# Mutating a minibinder against a DUF3644 domain protein

A lysine sits where a helix gives way to a loop on the target, a DUF3644 domain-containing protein from Actinomycetes. This loop and the nearby helices form the site for a 68-residue minibinder. All structures and changes in binding described here are computed, not measured.

Target sequence: MSAPYVSTKRLVDNSLAAMLAAVEVYNKPQMTYPDEVTVMLIVNAWELGLKATLRQKNRSIFYPKQRGERYRSVGLDDALGRVAANKLWPSGIDGPAVIANVKALAEYRDRAIHLYNAQGLGAVIYPFLQQNVLNYRDFMLAKFEKDLADSMTWQLLPLGATAPADAVQSMKVDKNATMVAEV

Starting binder: SESFWEALARIFRGANEDDYPDMFRKVYELFEEFVKENEDDFALLEDEARGFLIELLRIYLRREEEER

Structure prediction before any mutation:
């Protein structure tokens, strides 16, 4: 065994910190390109939380490597795949819906970077962000008994004052829809 | 000790719109310090942190071009 030791607790704490950073960026008024930074941090938080899920069950979070190469940890898609393959998704949470939401935000991140000049899509992605944060809270509670709400202000939680849309299903209405941007 | 992501959250909590260039500088300095001081911890998080820093730099440079 030559892979670096990776603490489940460290991954959990870092995941929560990444999501808190996302919340801080999202709540900043007038910040340039807050949607892109927020989505990047949300995806990072999920990557770390999924790695923590794998480590909790003593599963690898690294890609195979050749001798002399450094270890590289898995990205979002591969972490999701490993959690599924190991049957580690929490039973009380709608896996397909949650996974579809986080993948849609990852796709938004990728497209927003390529569509840098497009004016903010904040109103369009807001329901996806709200639902993702709620999904993340449920996931971390179920897997690690850690409540994101204990570490943050009430302002994201009052998102429930706006009826949550079925954001994932709305995105599937259009074959090409990835947050309404087609480019 | 404080992780990269915990420090990042603190930086964003203290920032405002007028401080965006200073915020990027603080994040860049944090990344360099984290790499130097926490190689084992960084090996766990390097890919996410490096990716984030690269994309943040792209956003910052785009903003600089738009202000010219």
């Amino acid at each position: 065994m030559s892979a670096p030791y990776v603490s489940t607790k460290r991954l959990v704490d870092n995941s929560l910190a990444a999501m808190l950073a996302a919340v801080e960026v999202y709540n900043k008024p007038q910040m340039t390109y807050p949607d892109e930074v927020t989505v990047m941090l949300i995806v990072n938080a999920w990557e770390l939380g999924l790695k923590a899920t794998l480590r909790q069950k003593n599963r690898s979070i690294f890609y195979p490597k050749q001798r002399g190469e450094r270890y590289r940890s898995v990205g979002l898609d591969d972490a999701l795949g490993r959690v599924a393959a190991n049957k580690l998704w929490p039973s009380g949470i709608d896996g397909p819906a949650v996974i579809a939401n986080v993948k849609a935000l990852a796709e938004y991140r990728d497209r927003a970077i390529h569509l840098y000049n497009a004016q903010g899509l904040g109103a369009v992605i807001y329901p996806f962000l709200q639902q993702n944060v709620l999904n993340y809270r449920d996931f971390m509670l179920a897997k690690f008994e850690k409540d994101l709400a204990d570490s943050m202000t009430w302002q994201l939680l009052p998102l429930g004052a706006t009826a949550p849309a079925d954001a994932v299903q709305s995105m599937k209405v259009d074959k090409n829809a990835t947050m309404v941007a087609e480019v | 000790s404080e992780s990269f992501w915990e420090a990042l959250a603190r930086i964003f909590r203290g920032a405002n719109e007028d401080d965006y260039p200073d915020m990027f500088r603080k994040v860049y300095e944090l990344f360099e310090e984290f790499v130097k001081e926490n190689e084992d911890d960084f090996a766990l998080l390097e890919d996410e942190a490096r990716g984030f820093l690269i994309e943040l730099l792209r956003i910052y440079l785009r903003r600089e071009e738009e202000e010219r």

The binder's first helix lies against target Asn14, Ala21 and Glu24. Its second meets the loop around target Lys28 and Met31, and its third reaches from target Arg70 to Tyr33. Every mutation is in the binder, and target residues are marked as such. Each trial is compared with the reference, the best design so far.

## Arginine 13 to leucine, methionine 23 to serine, arginine 62 to glutamine

Would this variant hurt the binder's grip on the target? Yes, it is predicted to weaken binding.

In the reference, Arg13 forms a salt bridge with target Glu24, Met23 touches target Met31, and Arg62 rests on target Tyr116. The variant cannot be placed reliably. With one change in each helix, none can be singled out.

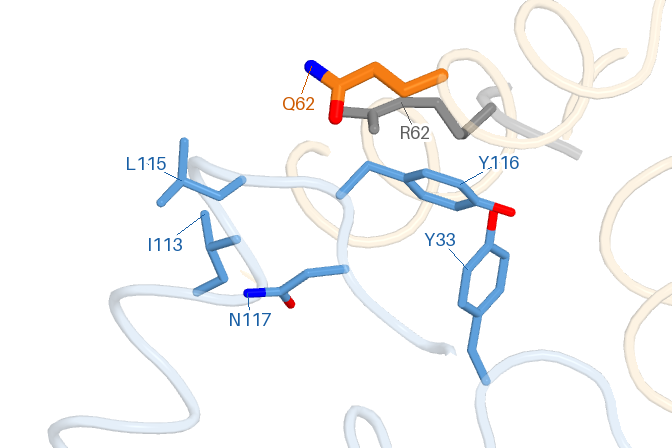
Arginine 62 to glutamine near target Tyr33 and Tyr116, with the old side chain gray, the new one orange and target residues blue. Here and below, any dashes link polar atoms that lie close in one sampled model; some don't hold up in repeat predictions, and the text doesn't count them.

## Arginine 50 to proline

Would this mutation be considered affinity-maturing? No, predicted affinity stays about flat.

Arg50, in the third helix, lies near the like charge of target Arg70, whereas proline makes no lasting contact. Binder Glu48 loses its salt bridge to target Lys51, while some packing appears elsewhere. Relief from repulsion may offset proline's usual cost in a helix. Arg50 stays.

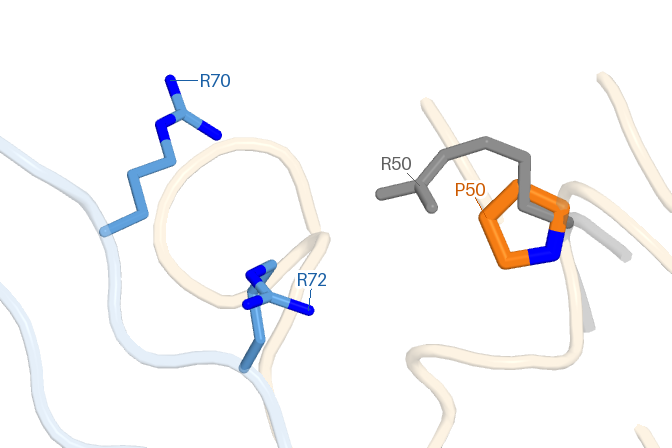
Arginine 50 to proline beside target Arg70 and Arg72.

## Arginine 58 to methionine, arginine 62 to isoleucine

Does this variant hold on to the target more tightly? Seemingly not; its modelled grip loosens.

In the third helix, Arg58 grazes target Ile113 and Arg62 lies against target Tyr116. The replacements give up charge and hydrogen-bond donors, which may matter here, but the variant's position is too uncertain to tell.

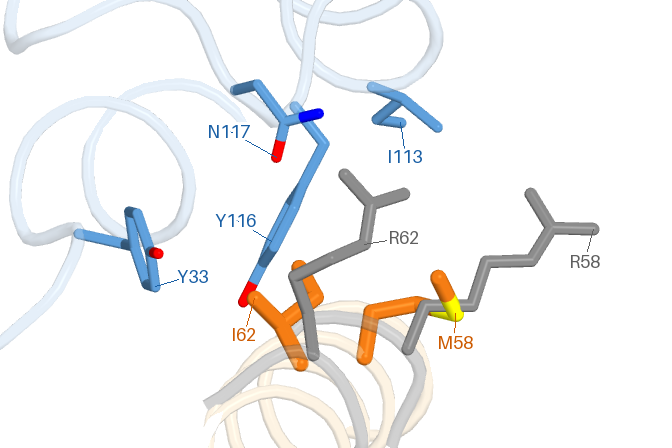
Arginine 58 to methionine and arginine 62 to isoleucine, laid onto the earlier pose near target Ile113 and Tyr116.

## Phenylalanine 34 to tryptophan, glutamate 55 to tryptophan, arginine 63 to methionine

Should I prioritize this combination when choosing which binders to make? Yes; predicted binding rises.

Glu55, in the third helix, touches target Met40 and Ile113. Tryptophan keeps both, adds target Tyr33, Glu36 and Ala112, and hydrogen-bonds to the Ala112 backbone. A large ring plausibly suits this mostly nonpolar patch better than a carboxylate.

Position 34 makes no steady contact either way, and Met63 gives up arginine's contact with target Thr32. The pose also shifts, bringing binder Tyr20 onto the target's Lys28 loop, so Trp55 cannot take sole credit. All three mutations enter the reference.

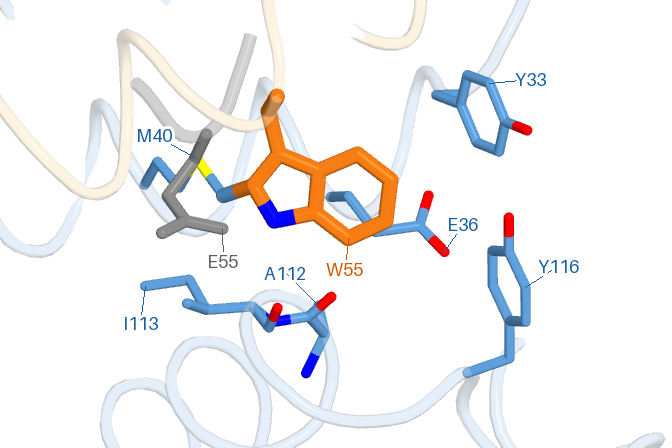
Glutamate 55 to tryptophan among target Tyr33, Met40, Ala112 and Ile113.

## Arginine 13 to aspartate, leucine 45 to histidine

Suppose these mutations were present. Would the binder become a poorer one? Yes, a far poorer one in the prediction.

Arg13 pairs with target Glu24, and Leu45 packs against target Leu48. No dependable pose emerges for the variant. Aspartate could repel the glutamate, and histidine brings polarity to a greasy contact, so either may contribute.

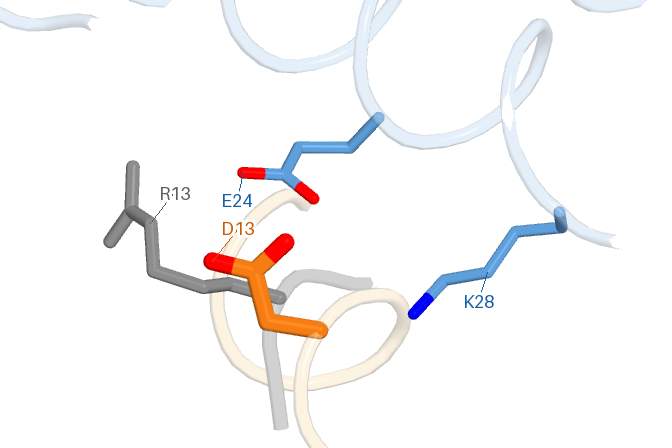
Arginine 13 to aspartate, laid onto the earlier pose near target Glu24 and Lys28.

## Alanine 9 to leucine, aspartate 18 to histidine

Would this pair hurt the binder's grip? No, it is expected to improve it.

Ala9, in the first helix, touches target Ala21. Leucine also reaches target Leu20, although binder Leu8 loses its contact with that alanine. Position 18 stays clear of the target, making the added hydrophobic packing the likelier explanation. Both mutations are kept.

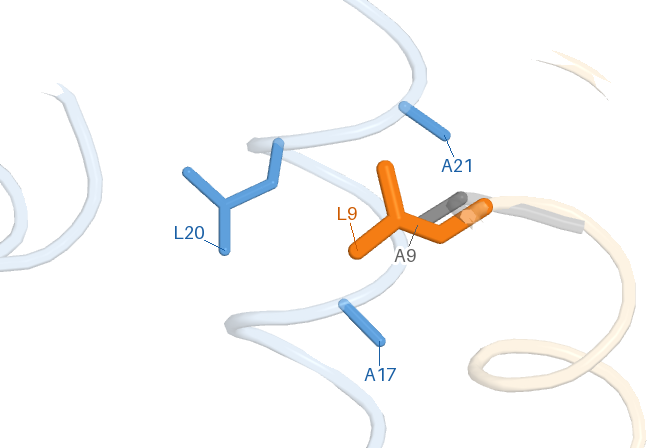
Alanine 9 to leucine against target Leu20 and Ala21.

## Tyrosine 20 to leucine

Would this mutation be considered affinity-maturing? No, it sharply erodes predicted affinity.

Tyr20, in the second helix, lies along target Lys28, Gln30 and Met31 and hydrogen-bonds to the backbone of target Pro29. Leucine reaches only target Met31 and Thr32, and binder Phe24 loses contact with that methionine. The loop appears to favor tyrosine's broad ring and hydroxyl. Tyr20 stays.

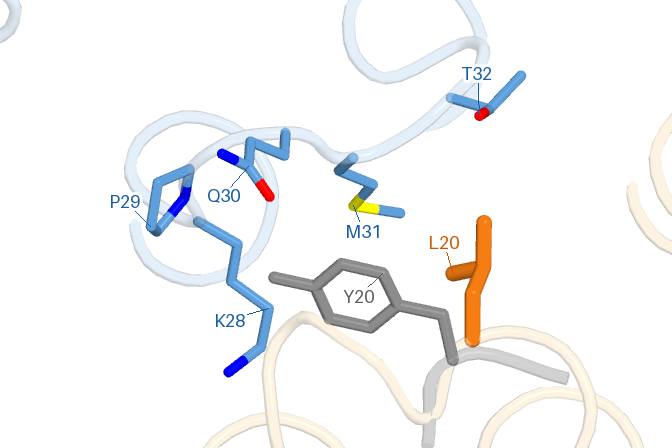
Tyrosine 20 to leucine at the target loop from Lys28 to Thr32.

## Leucine 8 to phenylalanine, alanine 49 to glutamine

Does this variant hold on more tightly? Seemingly not; its computed grip loosens greatly.

Leu8 only brushes target Leu41, as Ala49 does target Asn44. Both replacements are bulkier, and the variant has no trustworthy placement. Crowding is possible, but these faint contacts do not explain the loss.

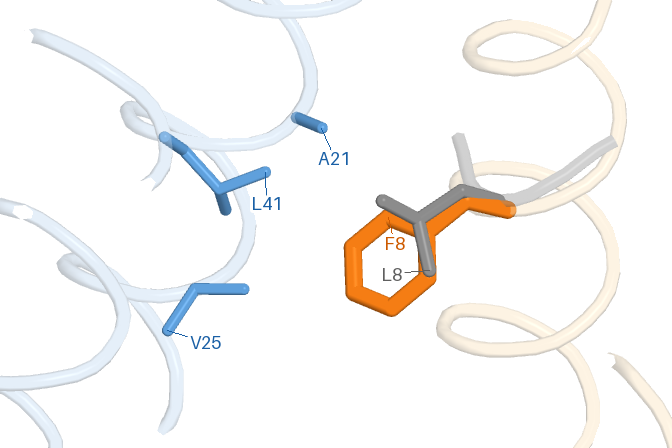
Leucine 8 to phenylalanine near target Ala21, Val25 and Leu41.

## Serine 1 to alanine, tyrosine 20 to leucine

Should I prioritize this pair? No, deprioritize it; predicted binding falls.

Leu20 again trades tyrosine's loop contacts and hydrogen bond for target Met31 and Thr32. Position 1, at the binder's tip, makes no steady contact either way. Some contacts rearrange along the third helix, but they do not clearly explain why the drop is milder than with Leu20 alone.

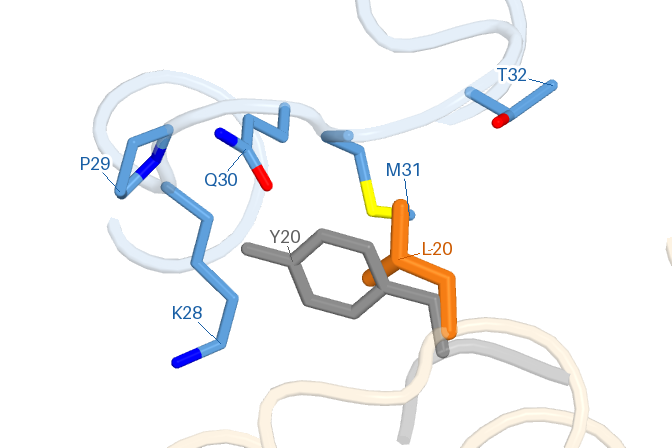
Tyrosine 20 to leucine beside target Pro29, Met31 and Thr32.

## Phenylalanine 12 to leucine

Suppose Leu12 were present. Would the binder become a poorer one? No, it is predicted to be better.

Both side chains pack from the first helix against target Ala21 and Val25, and the backbone hydrogen bond to target Lys28 survives. Leucine gives up target Leu41 but packs on that lysine, as does binder Met23, while binder Leu8 regains target Ala21. The smaller side chain may let its neighbors settle closer. Leu12 joins the reference.

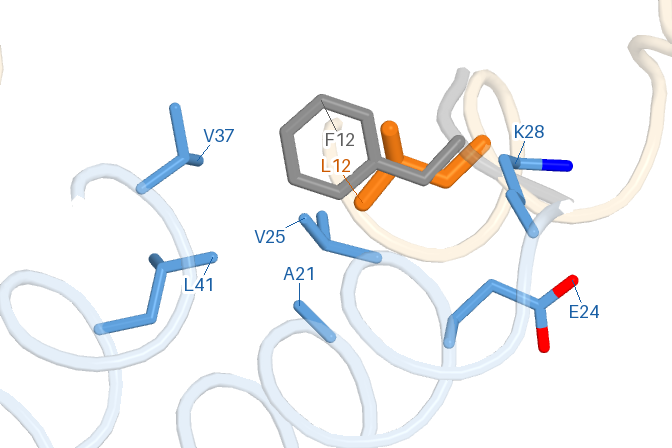
Phenylalanine 12 to leucine among target Ala21, Val25, Lys28 and Leu41.

## Glutamate 48 to aspartate, tryptophan 55 to arginine

Would this variant hurt the binder's grip? Yes, modelled binding weakens severely.

Glu48 forms a salt bridge with target Lys51, and Trp55 covers the patch around target Tyr33, Met40 and Ile113. The variant's binding mode is unresolved. Aspartate may be too short for the bridge, and arginine may suit the nonpolar patch poorly.

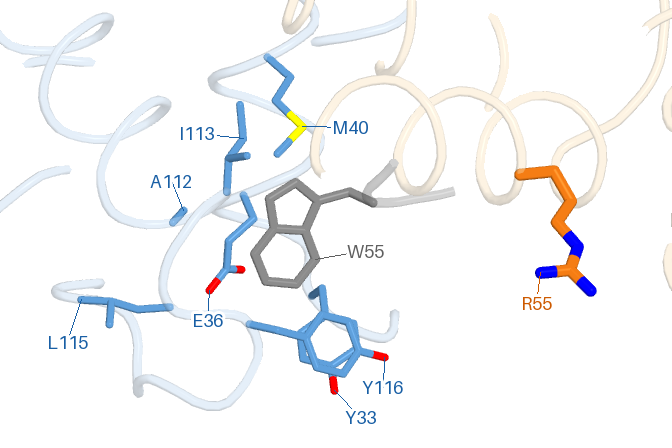
Tryptophan 55 to arginine, laid onto the earlier pose near target Tyr33, Met40 and Ile113.

## Methionine 23 to tryptophan, leucine 45 to valine, aspartate 47 to asparagine

Would these mutations be considered affinity-maturing? No, predicted affinity drops steeply.

Met23 rests on target Lys28 and Leu45 on target Leu48, while Asp47 has no steady partner. Tryptophan might crowd the loop and valine might fall short, but without a credible pose these remain guesses.

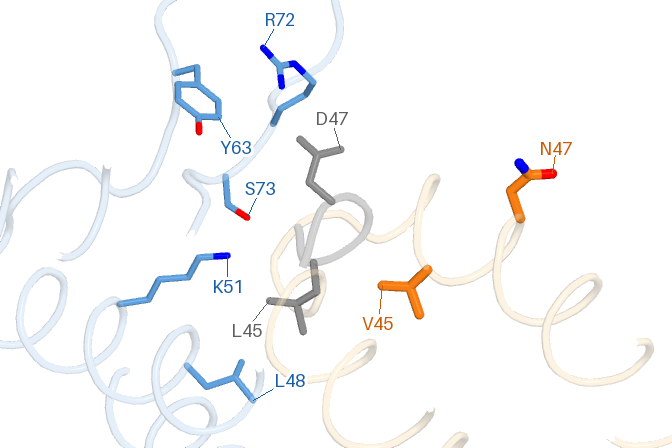
Leucine 45 to valine and aspartate 47 to asparagine, laid onto the earlier pose near target Leu48, Lys51 and Ser73.

## Leucine 45, aspartate 47 and glutamate 48, each to tyrosine

Does this variant hold on more tightly? Seemingly not; its predicted grip slackens.

Tyr45 only skims target Leu48, where leucine packs, and Tyr47 finds no partner. Tyr48 meets target Arg109 but loses the salt bridge to target Lys51. Three new rings apparently fail to repay the lost contacts.

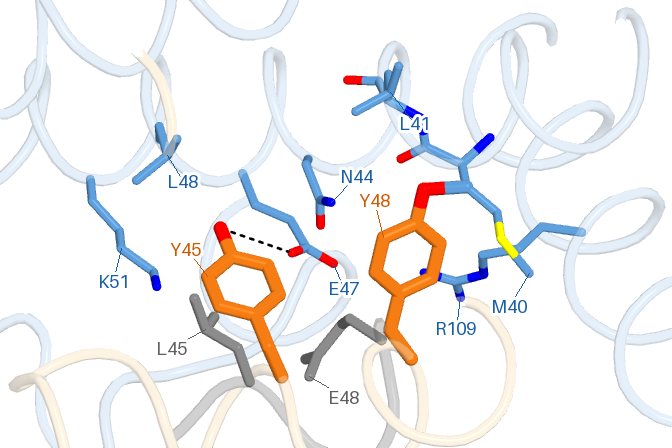
Leucine 45 and glutamate 48 to tyrosine near target Leu48, Lys51 and Arg109, with the old binder laid onto the new pose.

## Glutamate 48 to asparagine, isoleucine 59 to leucine

Should I prioritize this pair? No; computed binding falls.

Asn48 escapes the like charge of target Glu47 and hydrogen-bonds to target Asn44 and Arg109, but forfeits the bridge to target Lys51. Leu59 keeps isoleucine's contact with target Tyr33 and adds target Thr32. The lost bridge, along with reduced packing by binder Leu8 and Leu12, may outweigh these gains.

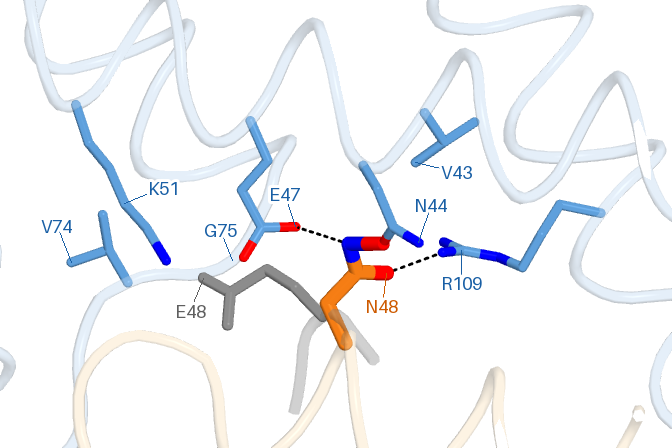
Glutamate 48 to asparagine among target Asn44, Glu47, Lys51 and Arg109.

## Phenylalanine 24 to tyrosine, leucine 45 to phenylalanine

Suppose both were present. Would the binder become a poorer one? No, a better one by prediction.

Tyr24, in the second helix, keeps the packing on target Met31 and adds a hydrogen bond to the backbone of target Thr32. Phe45 keeps target Leu48 and also reaches target Leu11. A fully nonpolar ring may suit these leucines better than the histidine, valine or tyrosine tried earlier, though none was tested alone. Binder Trp5 and Arg13 gain hydrogen bonds, while binder Glu46 loses its bridge to target Arg70. Both mutations are kept, with shared credit.

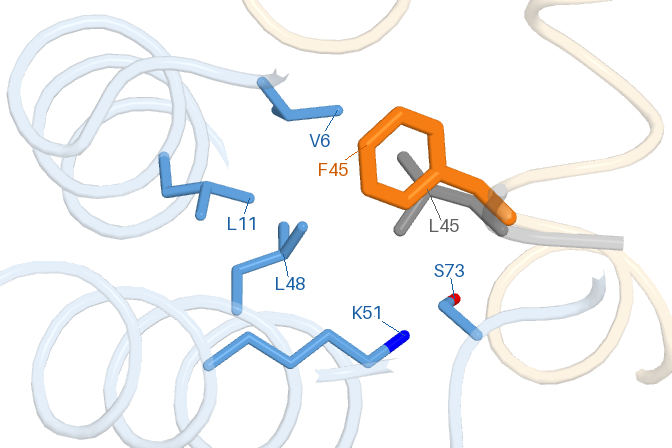
Leucine 45 to phenylalanine beside target Leu11 and Leu48.

## Tyrosine 20 to leucine, arginine 58 to alanine

Would this variant hurt the binder's grip? Yes, it is predicted to weaken binding drastically.

Tyr20 spans the target loop. Arg58 by now packs on target Tyr33 and Tyr116 and hydrogen-bonds to the backbones of target Ala112 and Ile113, which alanine's side chain cannot do. No convincing pose is found. Leu20 is costly alone, so the share due to Ala58 is unknown.

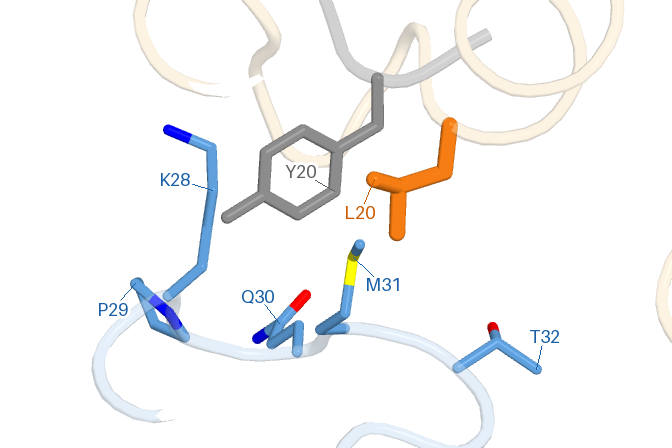
Tyrosine 20 to leucine near target Lys28, Pro29 and Met31.

## What this target wants from a binder

The best design is the reference that gains Tyr24 and Phe45. It is predicted to bind far better than the start, with a confidently modelled interface.

Final binder: SESFWEALLRILRGANEHDYPDMYRKVYELFEEWVKENEDDFALFEDEARGFLIWLLRIYLRMEEEER

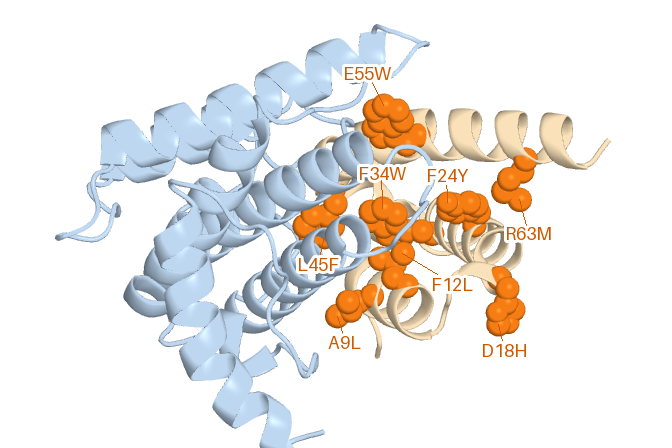
The final complex, with the target pale blue, the binder pale orange and side chains that differ from the start as orange spheres.

The predictions favor leucines at binder positions 9 and 12 over target Ala21, alongside Trp5. They favor tyrosines at 20 and 24, which pack on the target loop and bond to its backbone. In the third helix, they favor phenylalanine at 45 for the target's leucines and tryptophan at 55 for the patch around target Tyr33. Only the preferences at 12 and 20 rest on single mutations.

The predictions also favor keeping Arg13 by target Glu24, Glu48 by target Lys51, and Arg58 by the target backbone at Ala112 and Ile113, though these are only ever changed in combination. The clearest thing to avoid is leucine at 20. Polar groups at 45, arginine at 55 and added bulk at 8, 23 or 49 also deserve caution, since each appears only in variants predicted to bind less well.